User: Which surface of the target does this nanobody cover? The target is the cell division ATP-binding protein FtsE from Acetobacteraceae.

Target sequence: MFRLQDVSYLYPAAQKGAALNHVSVAVAQGEFRWLLGPSGAGKSSLLRILALEARASSGMVDVLGVPVMQARRGVIARLRQRIGVVYQDFRLLDDLSAFDNVALPLRLQMRPESEIRHEVNAIMKWVGLGSRLDALPPQLSGGEQQRVAIARAVIHRPALLLADEPTNALDDRQATRLMTMFHRLAELGTTIVVATHNDALVRKYPAHAIELMQGYLVQEG

Starting nanobody: EVKLVESGGGLVQPGGSLRLSCAASGFTFDFKVSGWYRQTPGKQRDLVADISSSGSLNYGDSVKGRFTISRDNTKNTVYLQMNSLKPEDTAVYYCARVRIISRRVEEYWGQGTQVTVSS

Predicted starting complex, target first:
């Protein structure tokens, strides 16, 4: 769950105005929400704030019950362990194999390696990459990298899952399987926000939306 | 139709003060955000200050502590109090007020008022 109250985010150069302007929105635990809007509407800035990768310029931000605007570094680090992120540019660690990229959240939780191996093998088979465990990210296609990023984001069963265009490199069958997984995670209590421009997907899986335009919230519901 | 009437600009010496006003005409009362931007020739328009309908404020870094934005809803007017003015504050100042209607952002802009800080 998360809550934003009157949140603004100014571009670092300050010459382009606000990427988000006085945005107020709350998403309940276990809720799936679409994040919609044209390019440049503020979707990436909103996701970065929720992922704790950018600090809002003003307003109140509460993530997983924690007010984060004034939180200490250690609190932020523990919160990040409860967040899964699927990045548009994937952000895989190029010096780690696909296996090791996916394993990382579980290793941060100090899980035994035998459990990690079992869980990573299962999720990698599920995403269709059971034969690619040892590949480094530069050896993977964009679609393969996206599936590794998805597996990494969900392997630790996060409380908050943030996804930026998670189906853009997936075929229809893969996208349907992913959406089925997202809905199952939401039933188990994961809060999920998915940014997409895929209108067909949004129509197939109706849900409340956060709709942004020019940095303003123009629709929630 | 909403029109914005700006006033209060002019020439002032360094260290001086000016108060800008932006009154909205017409029947529109519920602006989501109201604020001030400034522009120098050849540059993009920069945020100076804004205020939301709930009263939350933003200030540009270069004006924090010197400028104060406020509003008077009974007069449908937004003010910018500019103190300790510097030559770097010389610009055309634009009032902007924003409504959200039917999933559209409606922005209204004033014609701009010149502020010149010069000895």

Advisor: It covers strands and loops from both ends of the target sequence. The binder's CDR2 hydrogen-bonds to a polar patch of target D6, S8, H22 and S58, while CDR3 lies against target M213, Y216 and V218. Numbering is sequential along each chain, with no antibody scheme. Every structure and binding outcome here is computed, and none is measured.

User: The first round swaps in S52Y, S56R and E107Q. Does predicted binding get better or worse?

Advisor: Both serines hydrogen-bond to target D6, S52 also rests on target H22, and E107 grazes target Q214 and Y216. Predicted binding gets far worse. No reliable pose emerges. Crowding around target D6 is plausible, but the three swaps cannot be separated. The starting design remains the template, the best design so far.

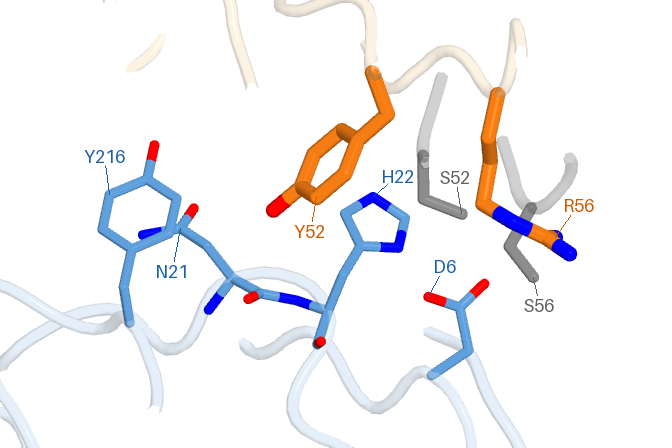
S52Y and S56R near target D6, N21, H22 and Y216, with old side chains gray, new ones orange and target residues blue. Dashes in these pictures mark polar contacts in a single prediction; only those that persist from model to model count as bonds in the text.

User: Do S54M, R103G and E107Y undermine what the template does well?

Advisor: S54 hydrogen-bonds to target D6, R103 forms a salt bridge with target E211 and touches Q219, and E107 only skims the target. The swaps are predicted to build on that, and this becomes the template. M54 lies against target Q5 and D6, G103 makes a backbone-to-backbone hydrogen bond with target V218, and Y107 both packs against and hydrogen-bonds to target Y216. Binder S56 adds a backbone bond to target D6, and binder N58 reaches target L10. Extra packing may explain the gain, though no swap is isolated.

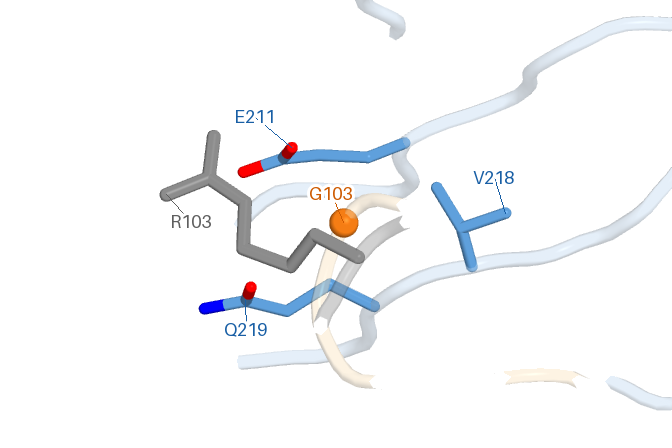
R103G beside target E211, V218 and Q219.

User: How does S52Y alone affect the thermodynamic favourability of binding?

Advisor: S52 still bonds to target D6 and rests on H22. Predicted favourability drops sharply, with no trustworthy pose. A tyrosine ring is probably too large for the serine's space, and this swap could by itself account for the first round.

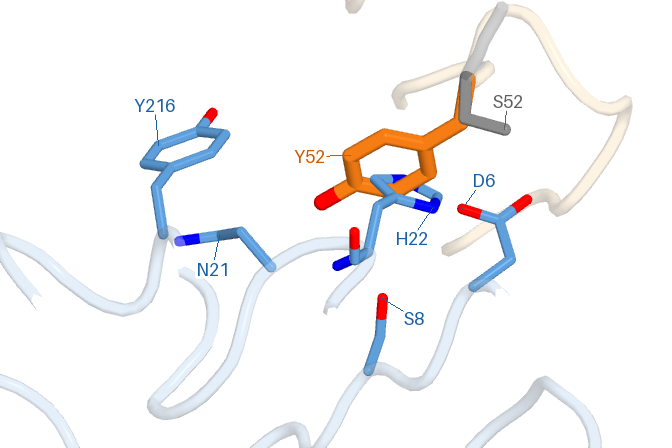
S52Y laid onto the earlier design's pose, near target D6, S8, N21, H22 and Y216.

User: Is the target predicted to be bound less tightly if S52N replaces that same serine?

Advisor: Yes, far less tightly in the prediction. N52 keeps both contacts, and binder D50 gains a bond to target N21. However, binder M54 loses its packing on target D6, binder S56 its backbone bond there, and binder N58 its contact with target L10. Even a modestly larger polar group seems to unsettle its neighbours.

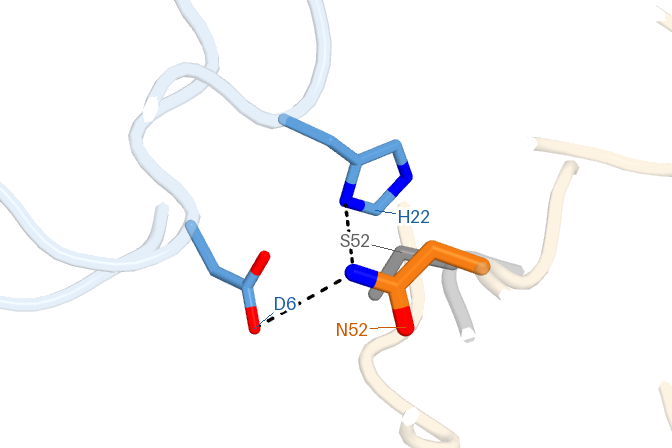
S52N beside target D6 and H22.

User: Up, down or flat: what does S52V do at that spot by target D6 and H22?

Advisor: Predicted binding goes far down, and the binder cannot be placed with confidence. Valine has no hydroxyl to offer target D6, and its branching may crowd the site. The template keeps S52.

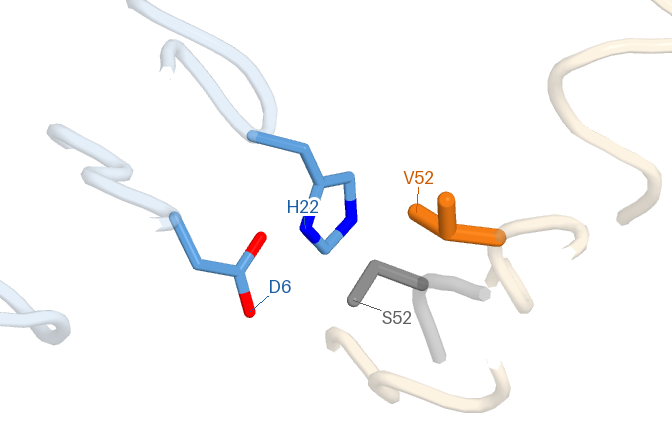
S52V beside target D6 and H22.

User: Does predicted binding get better or worse with R104S?

Advisor: R104 only brushes target V218. Most likely neither, as predicted binding is about the same. S104 grazes target M213 and V218, so neither side chain appears to contribute much. The swap is not kept.

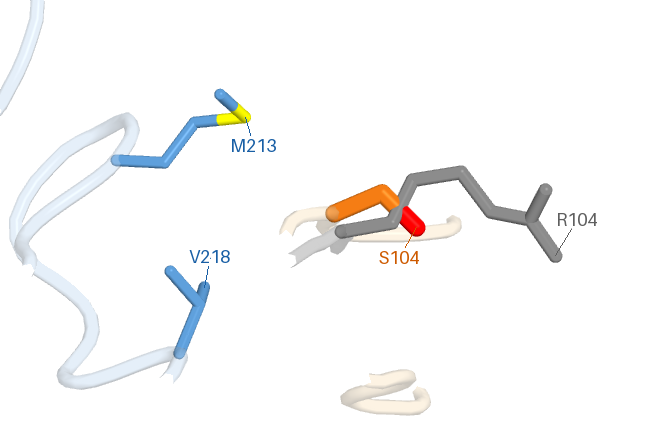
R104S near target M213 and V218.

User: Does G103R, replacing the glycine that bonds to the backbone of target V218, undermine the template?

Advisor: No, it is predicted to keep pace. Arginine trades that bond for a salt bridge with target E211, plus a hydrogen bond and packing with target Q219, while binder V33 loses touch with target Y216. The two arrangements seem comparable, suggesting that the second round's gain comes from its other swaps. G103 stays.

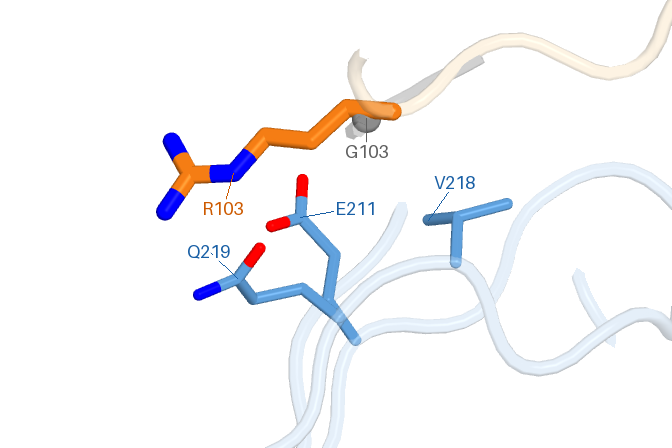
G103R beside target E211, V218 and Q219.

User: How is the favourability of binding affected by M54S, N58L and G103R together?

Advisor: M54 lies against target Q5 and D6, N58 bonds to target S8, H22 and S58 and touches L10, and G103 bonds to target V218. Predicted favourability is essentially unaffected, so the template stays. S54 bonds to target D6, L58 packs against target S8 and L10, and R103 pairs with target E211. Binder S52 and S56 lose their bonds to target D6, while binder D50 and S56 gain bonds to target N21 and H22, respectively. Gains may offset losses. Y107 is the only second-round swap left in this variant, which hints at its value.

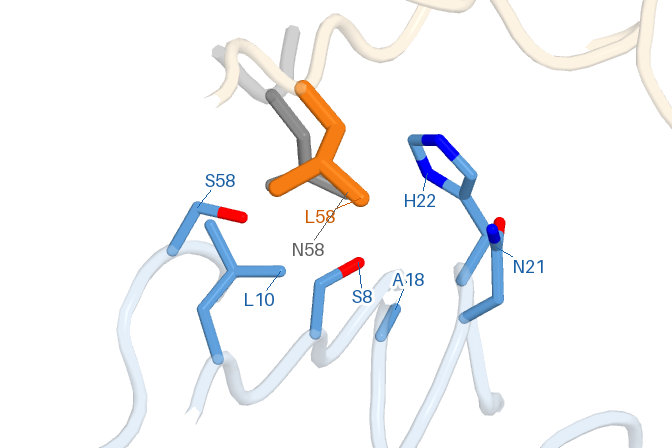
N58L among target S8, L10, A18, N21, H22 and S58.

User: Is the target expected to be held less tightly after V98W?

Advisor: V98 sits against target Y216. Yes, the predicted hold is far weaker, and there is no dependable pose. Tryptophan probably overfills a space that suits valine.

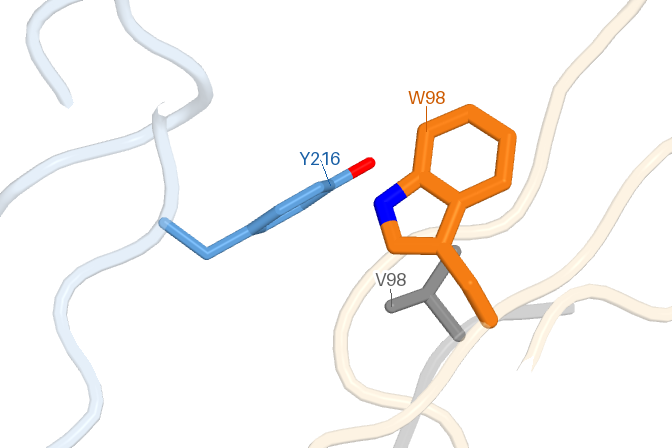
V98W beside target Y216.

User: Up, down or flat for V98Y, at the same contact with target Y216?

Advisor: Far down in the prediction, again without a credible pose. Both aromatic swaps point to a size limit here, so V98 stays.

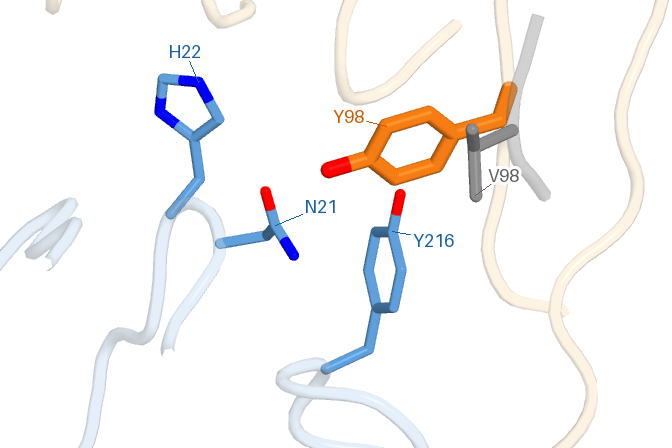
V98Y near target N21, H22 and Y216.

User: Is predicted binding better or worse with S56G?

Advisor: S56 touches target D6 and hydrogen-bonds to it through both side chain and backbone. Predicted binding is better, and this becomes the template. G56 keeps only the backbone bond, and binder N58 loses contact with target L10. The contacts do not explain the gain, though glycine may let the loop adopt a less strained shape.

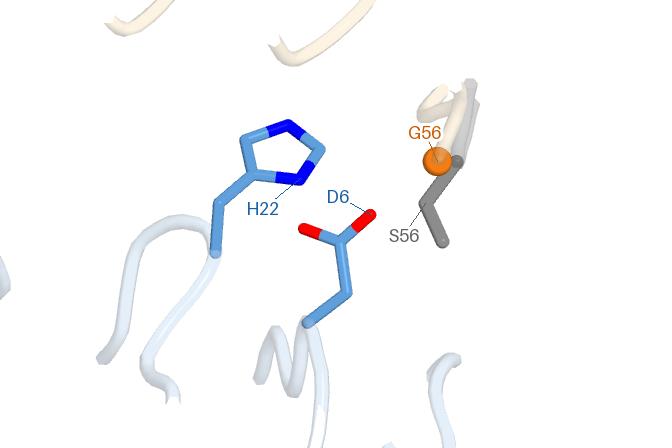
S56G near target D6 and H22.

User: Do G56V, I100T and Y107T undermine this template?

Advisor: G56 bonds to target D6, I100 lies across target Y216 and V218, and Y107 bonds to and leans on target Y216. Yes, predicted binding suffers badly. V56 touches target D6 without the backbone bond, T100 keeps both partners, and T107 has no lasting contact, although binder K32 now reaches target Y216. Thinner hydrophobic cover or a stiffer CDR2 could each be responsible.

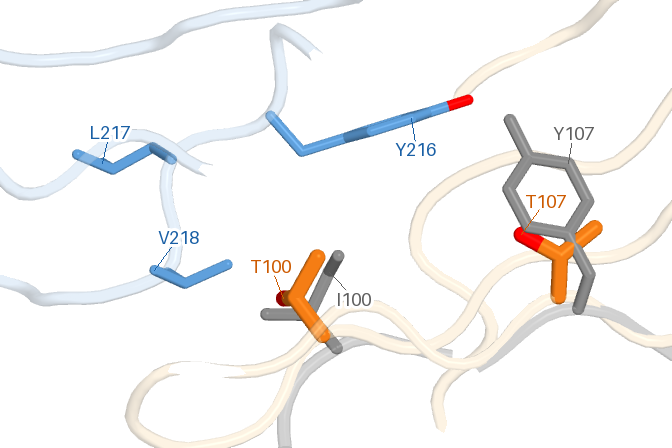
I100T and Y107T near target Y216, L217 and V218.

User: What does M54K do to the favourability of binding?

Advisor: In this template, M54 rests on target Q5. Predicted favourability goes down. K54 merely brushes target D6 and S24, forming no salt bridge despite the nearby acid. It probably gives up useful packing without gaining a partner for its charge, and M54 stays.

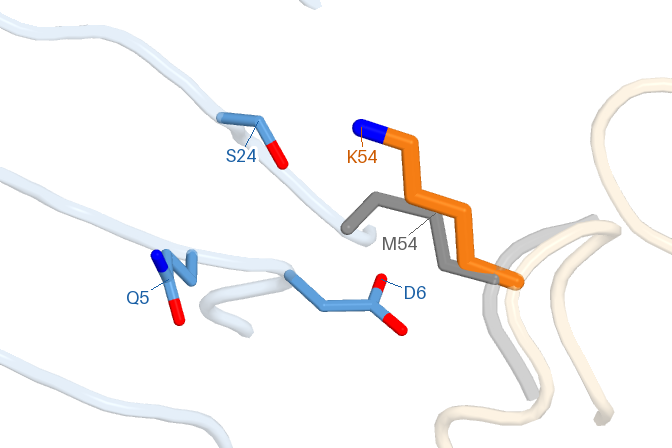
M54K near target Q5, D6 and S24.

User: Is the target predicted to be bound less tightly after L57G, S102E and V105A?

Advisor: L57 grazes target H22 and S58, S102 has no stable contact, and V105 nestles against target M213, Q214 and Y216. Yes, far less tightly, as modelled. Contacts at binder positions 57 and 102 are unchanged, but A105 reaches only target Y216. Lost packing is a plausible cause, though the other swaps could alter their loops.

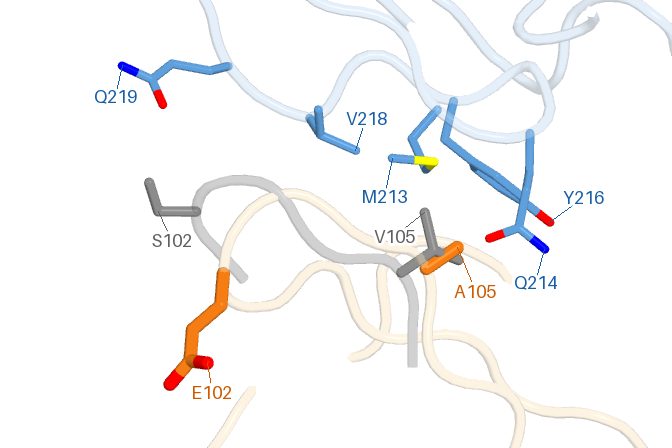
V105A and S102E near target M213, Q214, Y216, V218 and Q219.

User: Up, down or flat for a round with D50L, I101L and R104T?

Advisor: D50 hydrogen-bonds to and presses on target H22, I101 has no consistent contact, and R104 skims target V218. Predicted binding is far down, with no reliable pose. Losing a polar partner for target H22 is the likeliest cause, but D50L is not tested alone.

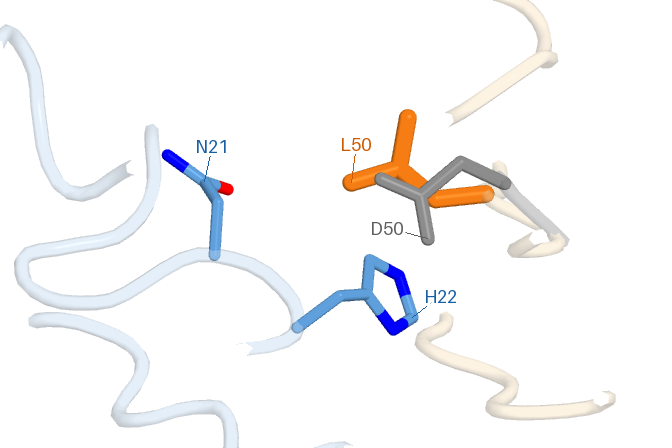
D50L laid onto the earlier design's pose, near target N21 and H22.

User: Does predicted binding get worse or better with S52K, R104V and Y107L?

Advisor: S52 engages target D6 and H22, R104 brushes target V218, and Y107 holds target Y216. Predicted binding is far worse, and no convincing pose appears. Lysine could in principle pair with target D6, but its length probably clashes like the other replacements for S52. Losing the ring of binder Y107 may add to the cost.

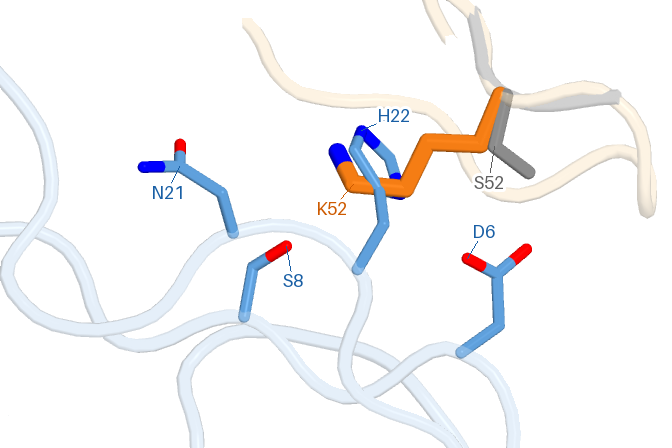
S52K laid onto the earlier design's pose, near target D6, S8, N21 and H22.

User: Do G56A, L57R and Y107W undermine the template's strengths?

Advisor: G56 bonds to target D6, L57 grazes target H22 and S58, and Y107 bonds to and packs against target Y216. Yes, severely, according to the prediction. A56 keeps the backbone bond and touches target D6, R57 skims target S58, and binder N58 regains target L10. W107 bonds to target Q214 instead of engaging Y216. That loss may matter, as may giving up glycine's flexibility, but neither is isolated.

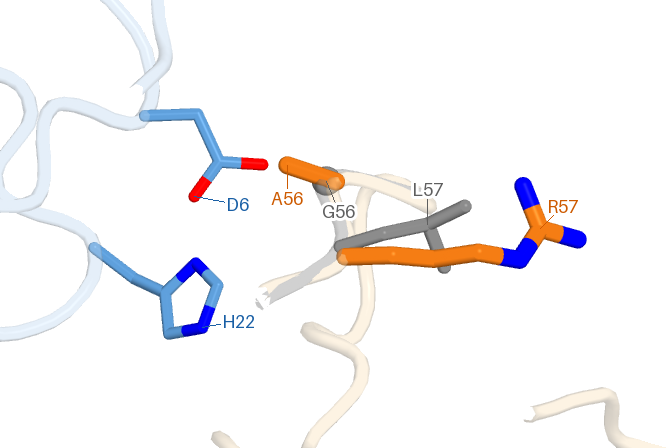
G56A and L57R near target D6 and H22.

User: Which design comes out best overall?

Advisor: The template carrying S54M, S56G, R103G and E107Y. It is predicted to bind far better than the start, with moderate confidence in its interface.

Final sequence: EVKLVESGGGLVQPGGSLRLSCAASGFTFDFKVSGWYRQTPGKQRDLVADISSMGGLNYGDSVKGRFTISRDNTKNTVYLQMNSLKPEDTAVYYCARVRIISGRVEYYWGQGTQVTVSS

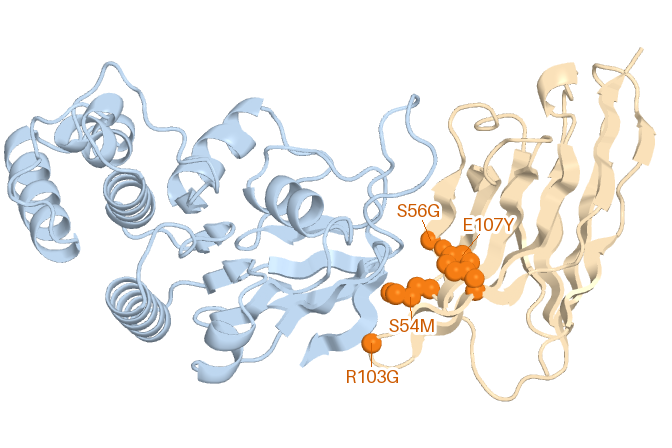
The whole final complex, with the target pale blue, the binder pale orange and side chains that differ from the start as orange spheres.

User: What does this target want from a binder?

Advisor: Around target D6 and H22, the predictions favor compact binder residues: polar D50 and S52 for hydrogen bonds, and glycine at 56. Methionine at 54, against target Q5, is preferred to lysine. Binder N58 bonds to target S8, H22 and S58, though leucine is tolerated in one combination. Framework D46 forms a salt bridge with target K16 that no swap tests.

Around target M213, Y216 and V218, they favor aliphatic packing from binder V98, I100 and V105, with Y107 supplying a ring and a hydrogen bond. Binder position 103 accepts glycine or arginine, and 104 arginine or serine.

The clearest things to avoid are larger side chains at 52 and bulky aromatics at 98. The predictions also lean against replacing binder D50, G56, I100, V105 or Y107, though those warnings rest mainly on combined swaps.